Target, a galectin from Bovidae: MGIIKSPPRARPVPFTGMIEGGLQDGHKITVMGRVLSTGESRFSVNFQMDHTDHEIAFHFNPRFEEGRYVVCNTKQLGKWGPEERKMQMPFQKGSLFEICFEVESSAFKVMVNKNIFLYYVHRVPFYQLNAISVKGGVHLSYISFQI

Starting binder, a nanobody (VHH) of 126 residues: QVQLVESGGGLVQAGDSLRLSCAASGRTSSILLMAWFRQAPGKEREFVAAILQKHDQTYYADSVRGRFTISKDNAKNTVNLRMNSLKSEDTAIYYCAAFRPRKGGNPFYPELYDYWGQGTQVTVSS

Predicted starting complex, target first:
């Protein structure tokens, strides 16, 4: 079995995990979970620096309220930049999901349920990003890292 | 270096459609993203649309979403902007711009683009 098995219980959300050595070109980060059927109408996956809560290089934020879309953004020095909106919702409340973030030299490639969903052009250098966080209305099963 | 040449501007009526083209020449393999910006008299240049050169992913300002379509020619050296349902507030000089691969950048900010065309005037009369 190539995928790490999860226990029956949900992983705690909000979750922050460390990326030893920081992000590298060619890294693939897989997040598996389930969107909660009730409760919070948003969730996010964030690539950030662990010792500064105002530096988020890539905020990936599905929103299920009015319009149902995904927002991507970057926070620098505590300030959000302009939002990138994808007016397509590849997630469904109550459903399992797989998100794969592949680090390319110029962008994050994001796949959802094995389909290419979007590319996010790096706004800040990725080599300094040493943490991933998951917040909001999801049940997190696991996060895996591959070279 | 990269040179960008816009074409297709002109005078049209409100509700009409218009197609702009941007031809890129020179070291175009270095371009990550091509974009259209516009500038109305007395206003700052504002982002209109962009397209990644490696992929078909596009970006739109809210004011044009659903009306404008950015696309890449199969020749890979031309980017087009199809503008439908034009309004008088779309009147502006339209500029093509190009963004090189970097460690980071923000495609919505015009000051971060490396190359610019001379612009083409679009005038929408009511």
């Amino acid at each position: 079995m190539g995928i790490i098995k999860s226990p029956p219980r949900a992983r705690p959300v909000p979750f922050t995990g460390m990326i030893e050595g920081g992000l590298q070109d060619g890294h693939k980060i897989t997040v598996m979970g389930r969107v909660l059927s009730t409760g919070e109408s948003r969730f996010s996956v964030n690539f950030q620096m662990d010792h500064t809560d105002h530096e988020i290089a890539f905020h990936f934020n599905p929103r299920f309220e009015e319009g149902r879309y995904v927002v991507c953004n970057t926070k620098q020095l505590g300030k959000w930049g302009p939002e990138e909106r994808k007016m397509q919702m590849p997630f469904q409340k109550g459903s399992l999901f797989e998100i794969c973030f592949e680090v390319e030299s110029s962008a994050f490639k994001v796949m959802v349920n094995k389909n290419i969903f979007l590319y996010y052009v790096h706004r800040v250098p990725f080599y300094q990003l040493n943490a991933i966080s998951v917040k909001g209305g999801v049940h997190l099963s696991y996060i895996s890292f591959q070279i | 270096q990269v040179q960008l040449v816009e074409s297709g501007g002109g005078l049209v009526q409100a509700g009409d459609s218009l197609r702009l083209s941007c031809a890129a020449s020179g070291r175009t393999s270095s371009i990550l993203l091509m974009a259209w910006f516009r500038q109305a008299p007395g206003k700052e240049r504002e982002f209109v649309a962009a397209i990644l050169q490696k992929h078909d992913q596009t970006y739109y300002a809210d004011s044009v979403r659903g009306r404008f379509t950015i696309s890449k020619d199969n020749a890979k050296n031309t980017v087009n902007l199809r503008m439908n349902s034009l309004k008088s507030e779309d009147t502006a000089i339209y500029y093509c711009a190009a963004f090189r691969p970097r460690k980071g950048g923000n495609p919505f900010y015009p000051e971060l683009y490396d190359y610019w065309g001379q612009g083409t005037q679009v005038t929408v009369s009511s």

The site on the target includes strand residues Glu84, Leu118, Tyr119 and Val121, along with loop residues Pro82, Ser106, His122 and Arg123. At the start, the binder's CDR1 meets Ser106 and Val121, its CDR2 lies against Glu84, Leu118 and Tyr119, and its CDR3 reaches Pro82, Glu84, His122 and Arg123. Numbering runs sequentially along each chain, without an antibody scheme, and all mutations are in the binder.

The structures and binding effects here are computed, and only experiments could confirm them.

## Round 1: N106W and F108V

What do N106W and F108V do together in CDR3?

Prediction: The variant scores far below the starting design. Asn106 originally rests against the target's Arg123, and Phe108 against Pro82 and Glu84. With both changed, the model finds no reliable binding pose. Tryptophan may crowd its spot, or valine may be too short to replace the ring.

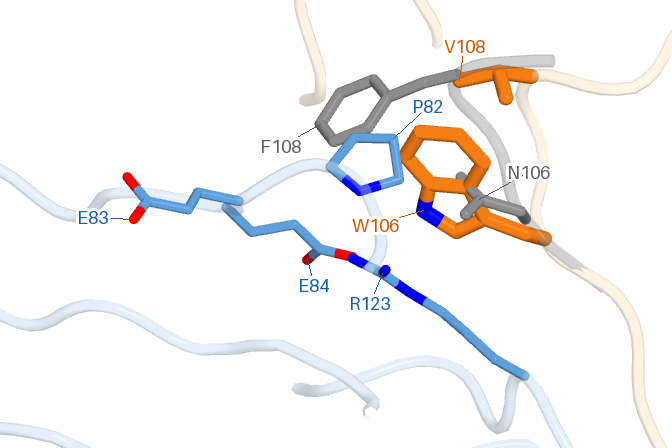
N106W and F108V near Pro82, Glu84 and Arg123, with old side chains in gray, new ones in orange and target residues in blue. Dashes in these pictures mark polar contacts in a single prediction; only those that persist from model to model count as bonds in the text.

## Round 2: G105Q

How does G105Q affect this same loop?

Prediction: Binding is much less likely, by the model. The backbone of Gly105 hydrogen-bonds to the backbones of the target's His122 and Arg123, whereas the glutamine variant cannot be placed with confidence. So close an approach may leave no room for a long side chain.

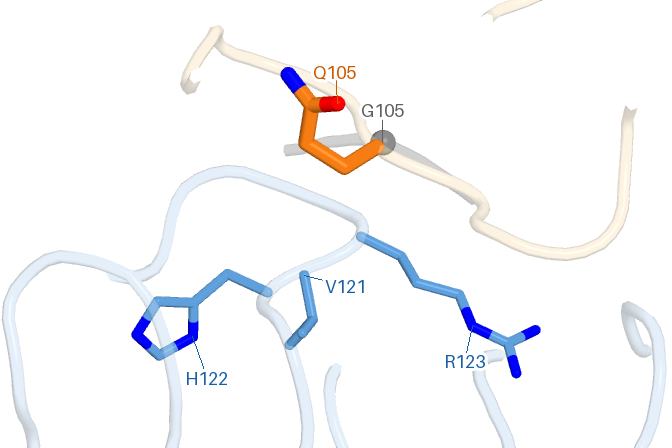
G105Q beside the target's Val121, His122 and Arg123.

## Round 3: F99L

What follows from F99L, near the start of CDR3?

Prediction: It scores above the starting design and is carried forward. Neither phenylalanine nor leucine makes lasting contact with the target, and Gly105 even loses its hydrogen bond to His122. The contacts do not explain the gain, which might come from how the loop is supported.

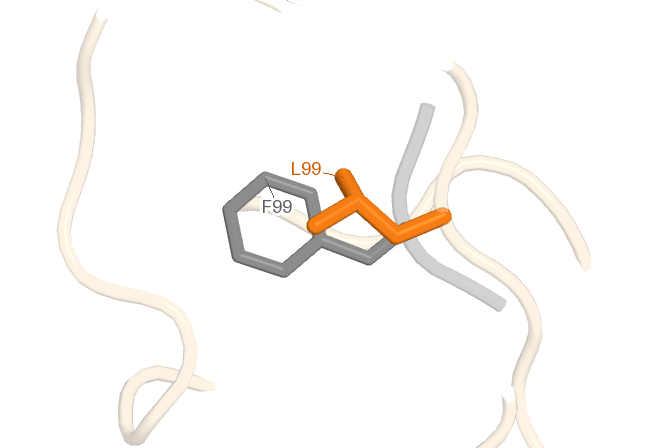
F99L, with no target residue close enough to be drawn.

## Round 4: K103Y

What happens when K103Y puts an aromatic ring in CDR3?

Prediction: The variant is predicted to bind far more weakly than the best design so far. Lys103 only grazes the target's His122, Val124 and Pro125. Tyrosine packs against Pro125, Phe126 and Tyr127 and hydrogen-bonds to Tyr127, while the binder's Tyr109 gains contact with Pro82. These additions leave the drop unexplained, and show that more contact need not mean a better design.

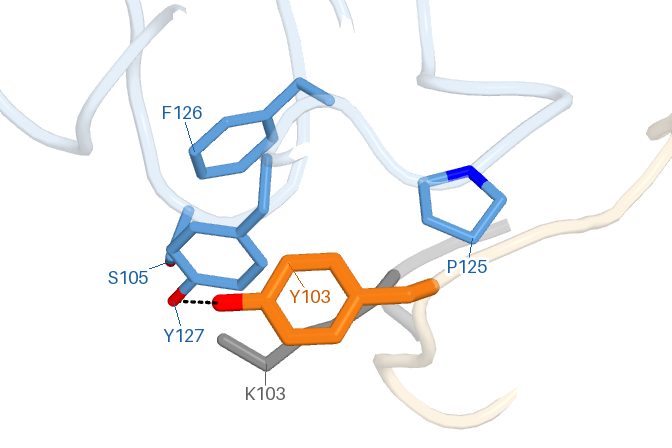
K103Y with the target's Pro125, Phe126 and Tyr127.

## Round 5: Y59D

How does the design respond to Y59D in CDR2?

Prediction: It scores far below the best design so far. Tyr59 lies against the target's Glu84 and hydrogen-bonds to the backbone of Tyr119. With aspartate, no dependable pose emerges. Losing the ring and placing a negative charge near Glu84 are both plausible causes.

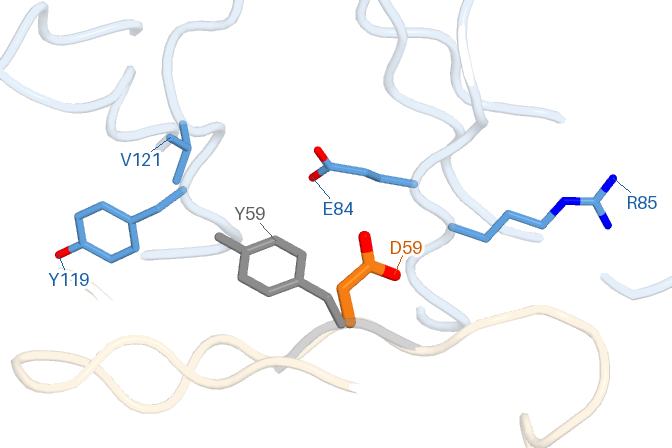
Y59D laid onto the earlier design's pose, near the target's Glu84, Arg85 and Tyr119.

## Round 6: L52F and Q57S

What is the combined effect of L52F and Q57S in CDR2?

Prediction: By the model, this variant is far less likely to bind. Leu52 sits against the target's Tyr119, while Gln57 touches Leu118 and Tyr119 and hydrogen-bonds to the Tyr119 backbone. The variant's placement is uncertain. Phenylalanine could be too bulky or serine too short, and the pair does not tell us which.

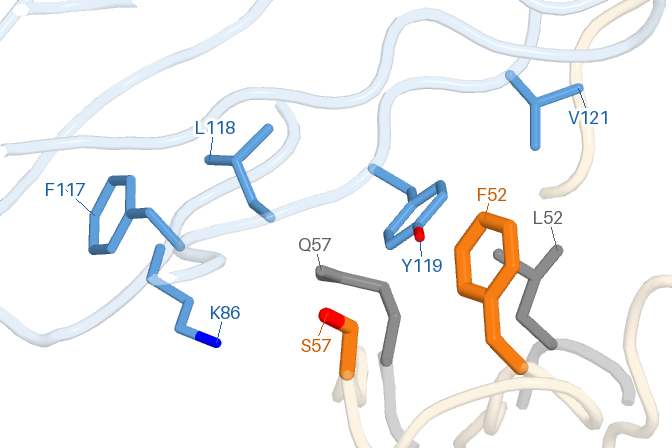
L52F and Q57S near the target's Leu118, Tyr119 and Val121.

## Round 7: G104A

What difference does one methyl group make in G104A?

Prediction: The variant is predicted to bind more tightly and becomes the best design so far, carrying F99L and G104A. Gly104 hardly reaches the target, but alanine nestles against His122, Val124 and Pro125. Gly105 regains its backbone bond to His122, and the binder's Arg65 meets the target's Arg85 despite their like charges. The methyl probably fills a small space and may steady the loop.

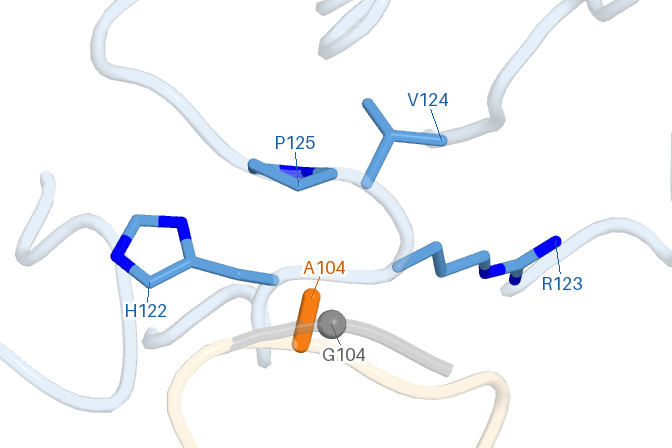
G104A against the target's His122, Val124 and Pro125.

## Round 8: A104G and P110A

Where does the design stand after A104G and P110A?

Prediction: It scores far below the best design so far. Returning to glycine gives up the packing on the target's His122, Val124 and Pro125, and the Gly105 bond to His122 and the Arg65 contact disappear too. Position 110 has no steady hold on the target with either residue, though removing proline may loosen CDR3 and add to the cost.

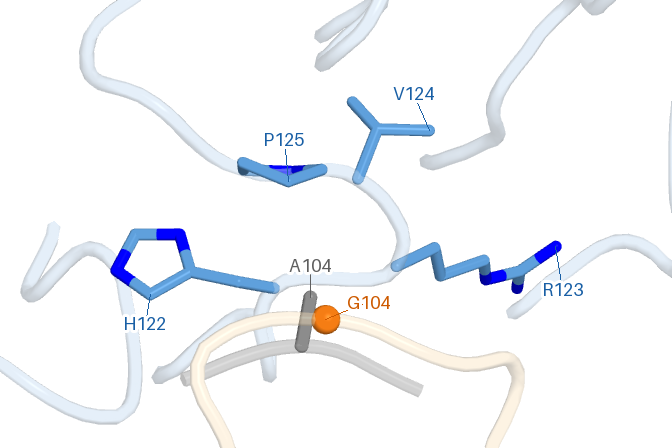
A104G beside the target's His122, Val124 and Pro125.

## Round 9: Q57E

How does Q57E, an acid in place of an amide, fare?

Prediction: Much weaker binding is predicted. Glu57 stays against the target's Leu118 and forms a salt bridge with Lys86, but the hydrogen bond to the Tyr119 backbone is lost, as is the Arg65 contact with Arg85. Glutamine can donate a hydrogen bond and charged glutamate cannot, so the salt bridge seems a poor trade.

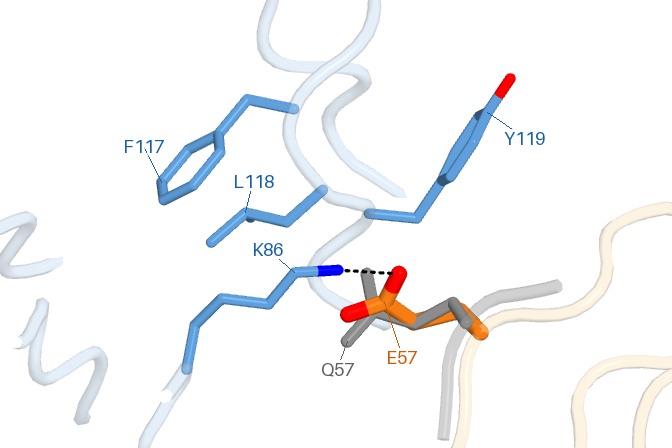
Q57E among the target's Lys86, Leu118 and Tyr119.

## Round 10: G105A and Y109P

What comes of pairing G105A with Y109P?

Prediction: The variant scores about level with the best design so far and is not kept. Ala105 holds the backbone bond to the target's His122 but not to Arg123, and Pro109 gives up tyrosine's faint contact with Pro82. Elsewhere, the binder's His55 gains a hydrogen bond to Glu104 and Lys103 settles on Pro125, while Gln57 leaves Leu118 and Tyr59 loses its bond to Tyr119. Gains and losses may roughly cancel.

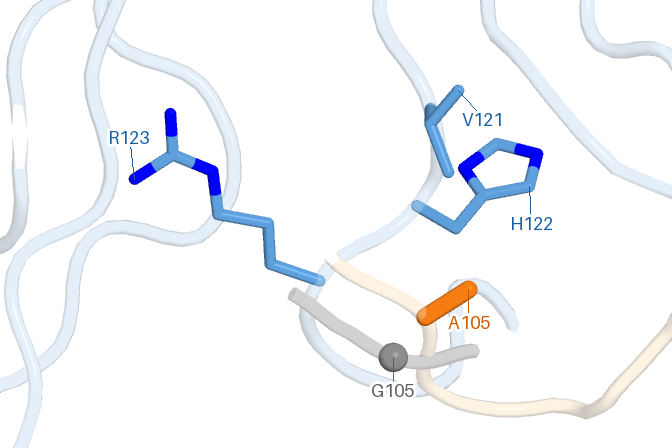
G105A beside the target's Val121, His122 and Arg123.

## Round 11: Y59R and R102H

What happens when Y59R in CDR2 comes with R102H in CDR3?

Prediction: The model rates binding far less likely. Arg59 packs against the target's Glu84 and forms a salt bridge with it, but lacks tyrosine's bond to the Tyr119 backbone. Position 102 only brushes Ser105 and Ser106 before and after, and the binder's Asn106 loses contact with Arg123. Either mutation could be responsible, and the salt bridge does not rescue the pair.

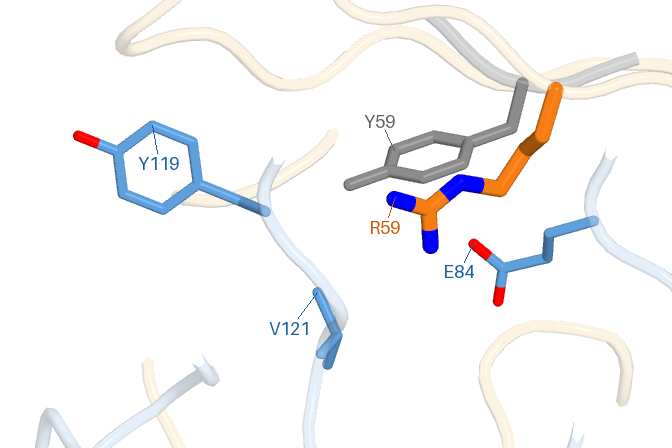
Y59R near the target's Glu84, Tyr119 and Val121.

## Round 12: Q57M

What does a nonpolar side chain of similar length do in Q57M?

Prediction: It scores far below the best design so far. Methionine lies against the target's Leu118 and Tyr119 but does not make glutamine's hydrogen bond to the Tyr119 backbone. Glutamate loses the same bond, which suggests that the amide matters more than packing here.

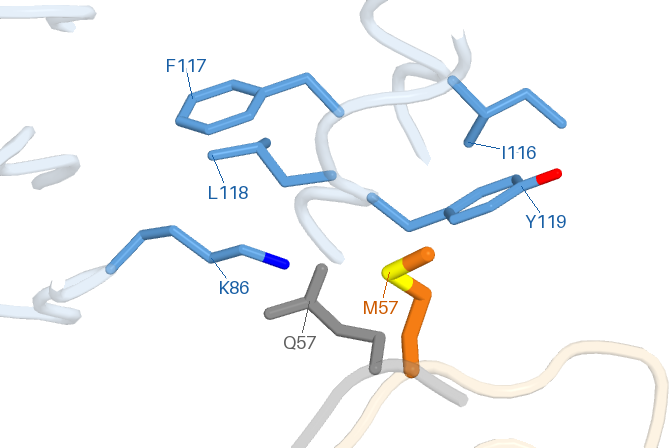
Q57M beside the target's Leu118 and Tyr119.

## Round 13: G105A and L112D

How does G105A fare alongside L112D?

Prediction: This variant is predicted to bind more tightly, and both mutations join F99L and G104A in the best design so far. Ala105 again keeps only the His122 backbone bond, and position 112 has no lasting target contact as leucine or aspartate. The binder's Lys103, Ala104 and Tyr109 gain packing on Pro125, Arg123 and Pro82, respectively. Tyr59 loses its bond to Tyr119, and Arg65 parts from the like-charged Arg85. CDR3 may be better seated, but neither mutation can be credited alone.

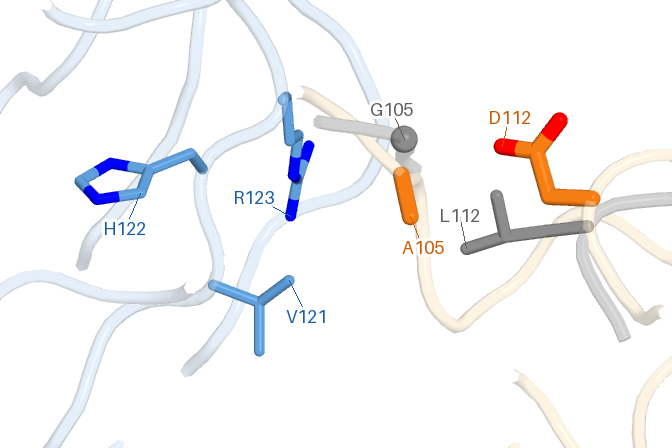
G105A and L112D, with the target's Val121, His122 and Arg123.

## Round 14: F108W

What does the larger ring of F108W change?

Prediction: The variant is far less likely to bind, by the model. Phe108 spans the target's Pro82 and Glu84, while tryptophan keeps only Pro82. The larger ring probably cannot lie against both residues.

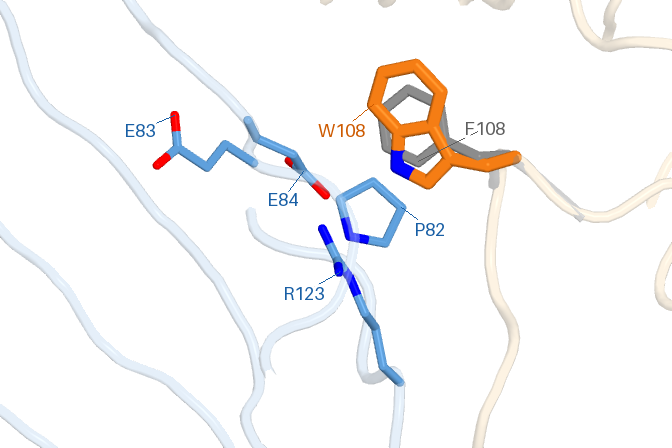
F108W near the target's Pro82, Glu83 and Glu84.

## Round 15: Y59F

What is the effect of Y59F, which removes a hydroxyl?

Prediction: It scores about the same as the best design so far, which stays in place. Phenylalanine rests on the target's Glu84 as tyrosine does. The binder's Leu32 gains contact with Val121, while His55 loses a hydrogen bond to Tyr119 and Lys103 leaves Pro125. Tyr59 no longer bonds to Tyr119 at this stage, so its hydroxyl appears dispensable.

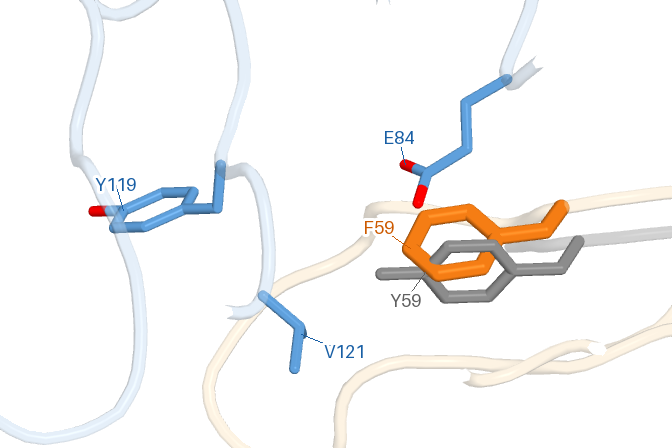
Y59F with the target's Glu84, Tyr119 and Val121.

## Round 16: Y59H

How does a smaller, polar ring perform in Y59H?

Prediction: Predicted binding is essentially unchanged, and Tyr59 is retained. Histidine also lies against the target's Glu84. Again the binder's Leu32 reaches Val121 and Lys103 loses Pro125. With tyrosine, phenylalanine and histidine performing alike, a flat ring seems to be the useful feature.

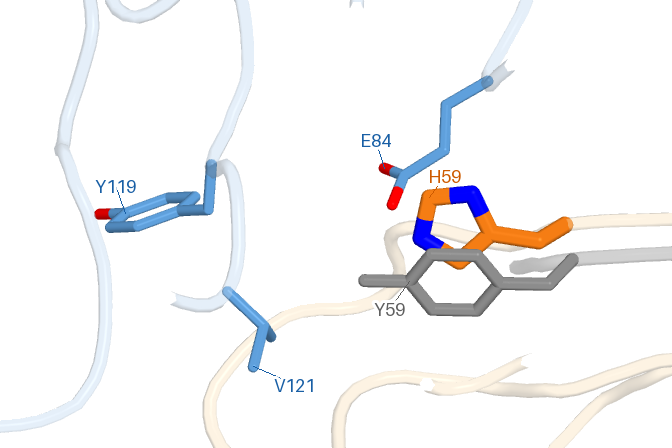
Y59H with the target's Glu84, Tyr119 and Val121.

## Round 17: L33F and Q57F

What do L33F in CDR1 and Q57F in CDR2 do together?

Prediction: The pair scores far below the best design so far. Leu33 just skims the target's Val121, while Gln57 packs against Tyr119 and hydrogen-bonds to its backbone. The variant has no trustworthy pose. Phenylalanine's side chain cannot supply that bond, although added bulk at position 33 could also be to blame.

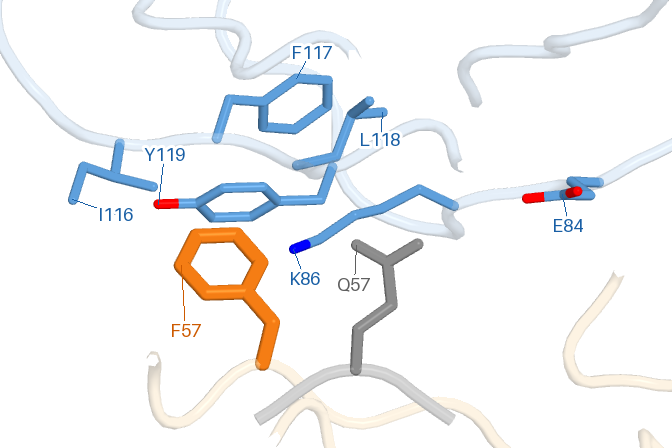
Q57F near the target's Lys86, Leu118 and Tyr119.

## Round 18: N106L

What results from N106L, a swap from polar to nonpolar at similar size?

Prediction: The variant is predicted to bind much more weakly. Leucine keeps asparagine's contact with the target's Arg123 and adds Pro82, while the binder's Tyr109 loses Pro82. Leucine may displace that tyrosine or suit the charged Arg123 less well, but the contacts do not settle it.

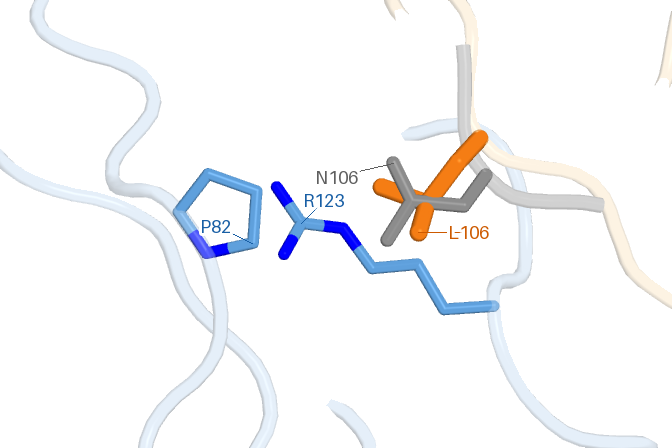
N106L with the target's Pro82 and Arg123.

## What this target wants

The best design overall comes from round 13 and carries F99L, G104A, G105A and L112D. It scores far above the start, and its modelled interface is confident.

Final binder: QVQLVESGGGLVQAGDSLRLSCAASGRTSSILLMAWFRQAPGKEREFVAAILQKHDQTYYADSVRGRFTISKDNAKNTVNLRMNSLKSEDTAIYYCAALRPRKAANPFYPEDYDYWGQGTQVTVSS

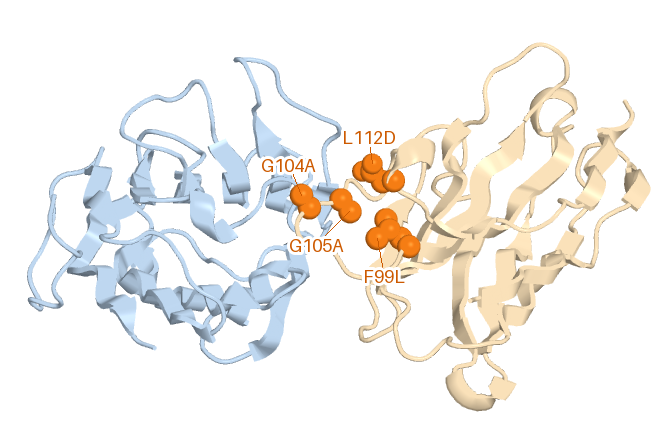
The final complex, with the target in pale blue, the binder in pale orange and side chains that differ from the start as orange spheres.

In CDR2, the predictions favor glutamine at position 57, hydrogen-bonding to the backbone of the target's Tyr119, with the binder's Leu52 and His55 also against that residue. Position 59 is best served by a ring on the target's Glu84, whether tyrosine, phenylalanine or histidine. In CDR1, Leu32 adds contact with the target's Ser106.

In CDR3, they favor small residues against the target's loop from His122 to Pro125: alanine at 104 for packing, and alanine or glycine at 105 for backbone pairing with His122. They also favor keeping Asn106 against Arg123 and Phe108 across Pro82 and Glu84, flanked by Lys103 on Pro125 and Tyr109 on Pro82. Leu99 helps without steady target contact, while Asp112 is supported only together with Ala105.

The predictions argue against tyrosine at binder position 103, glutamine at 105, leucine at 106, tryptophan at 108, aspartate at 59 and giving up the amide at 57. Neither added salt bridge comes with a better design, so the model favors preserving close fit and hydrogen bonds to the target's backbone over adding bulk or charge pairs.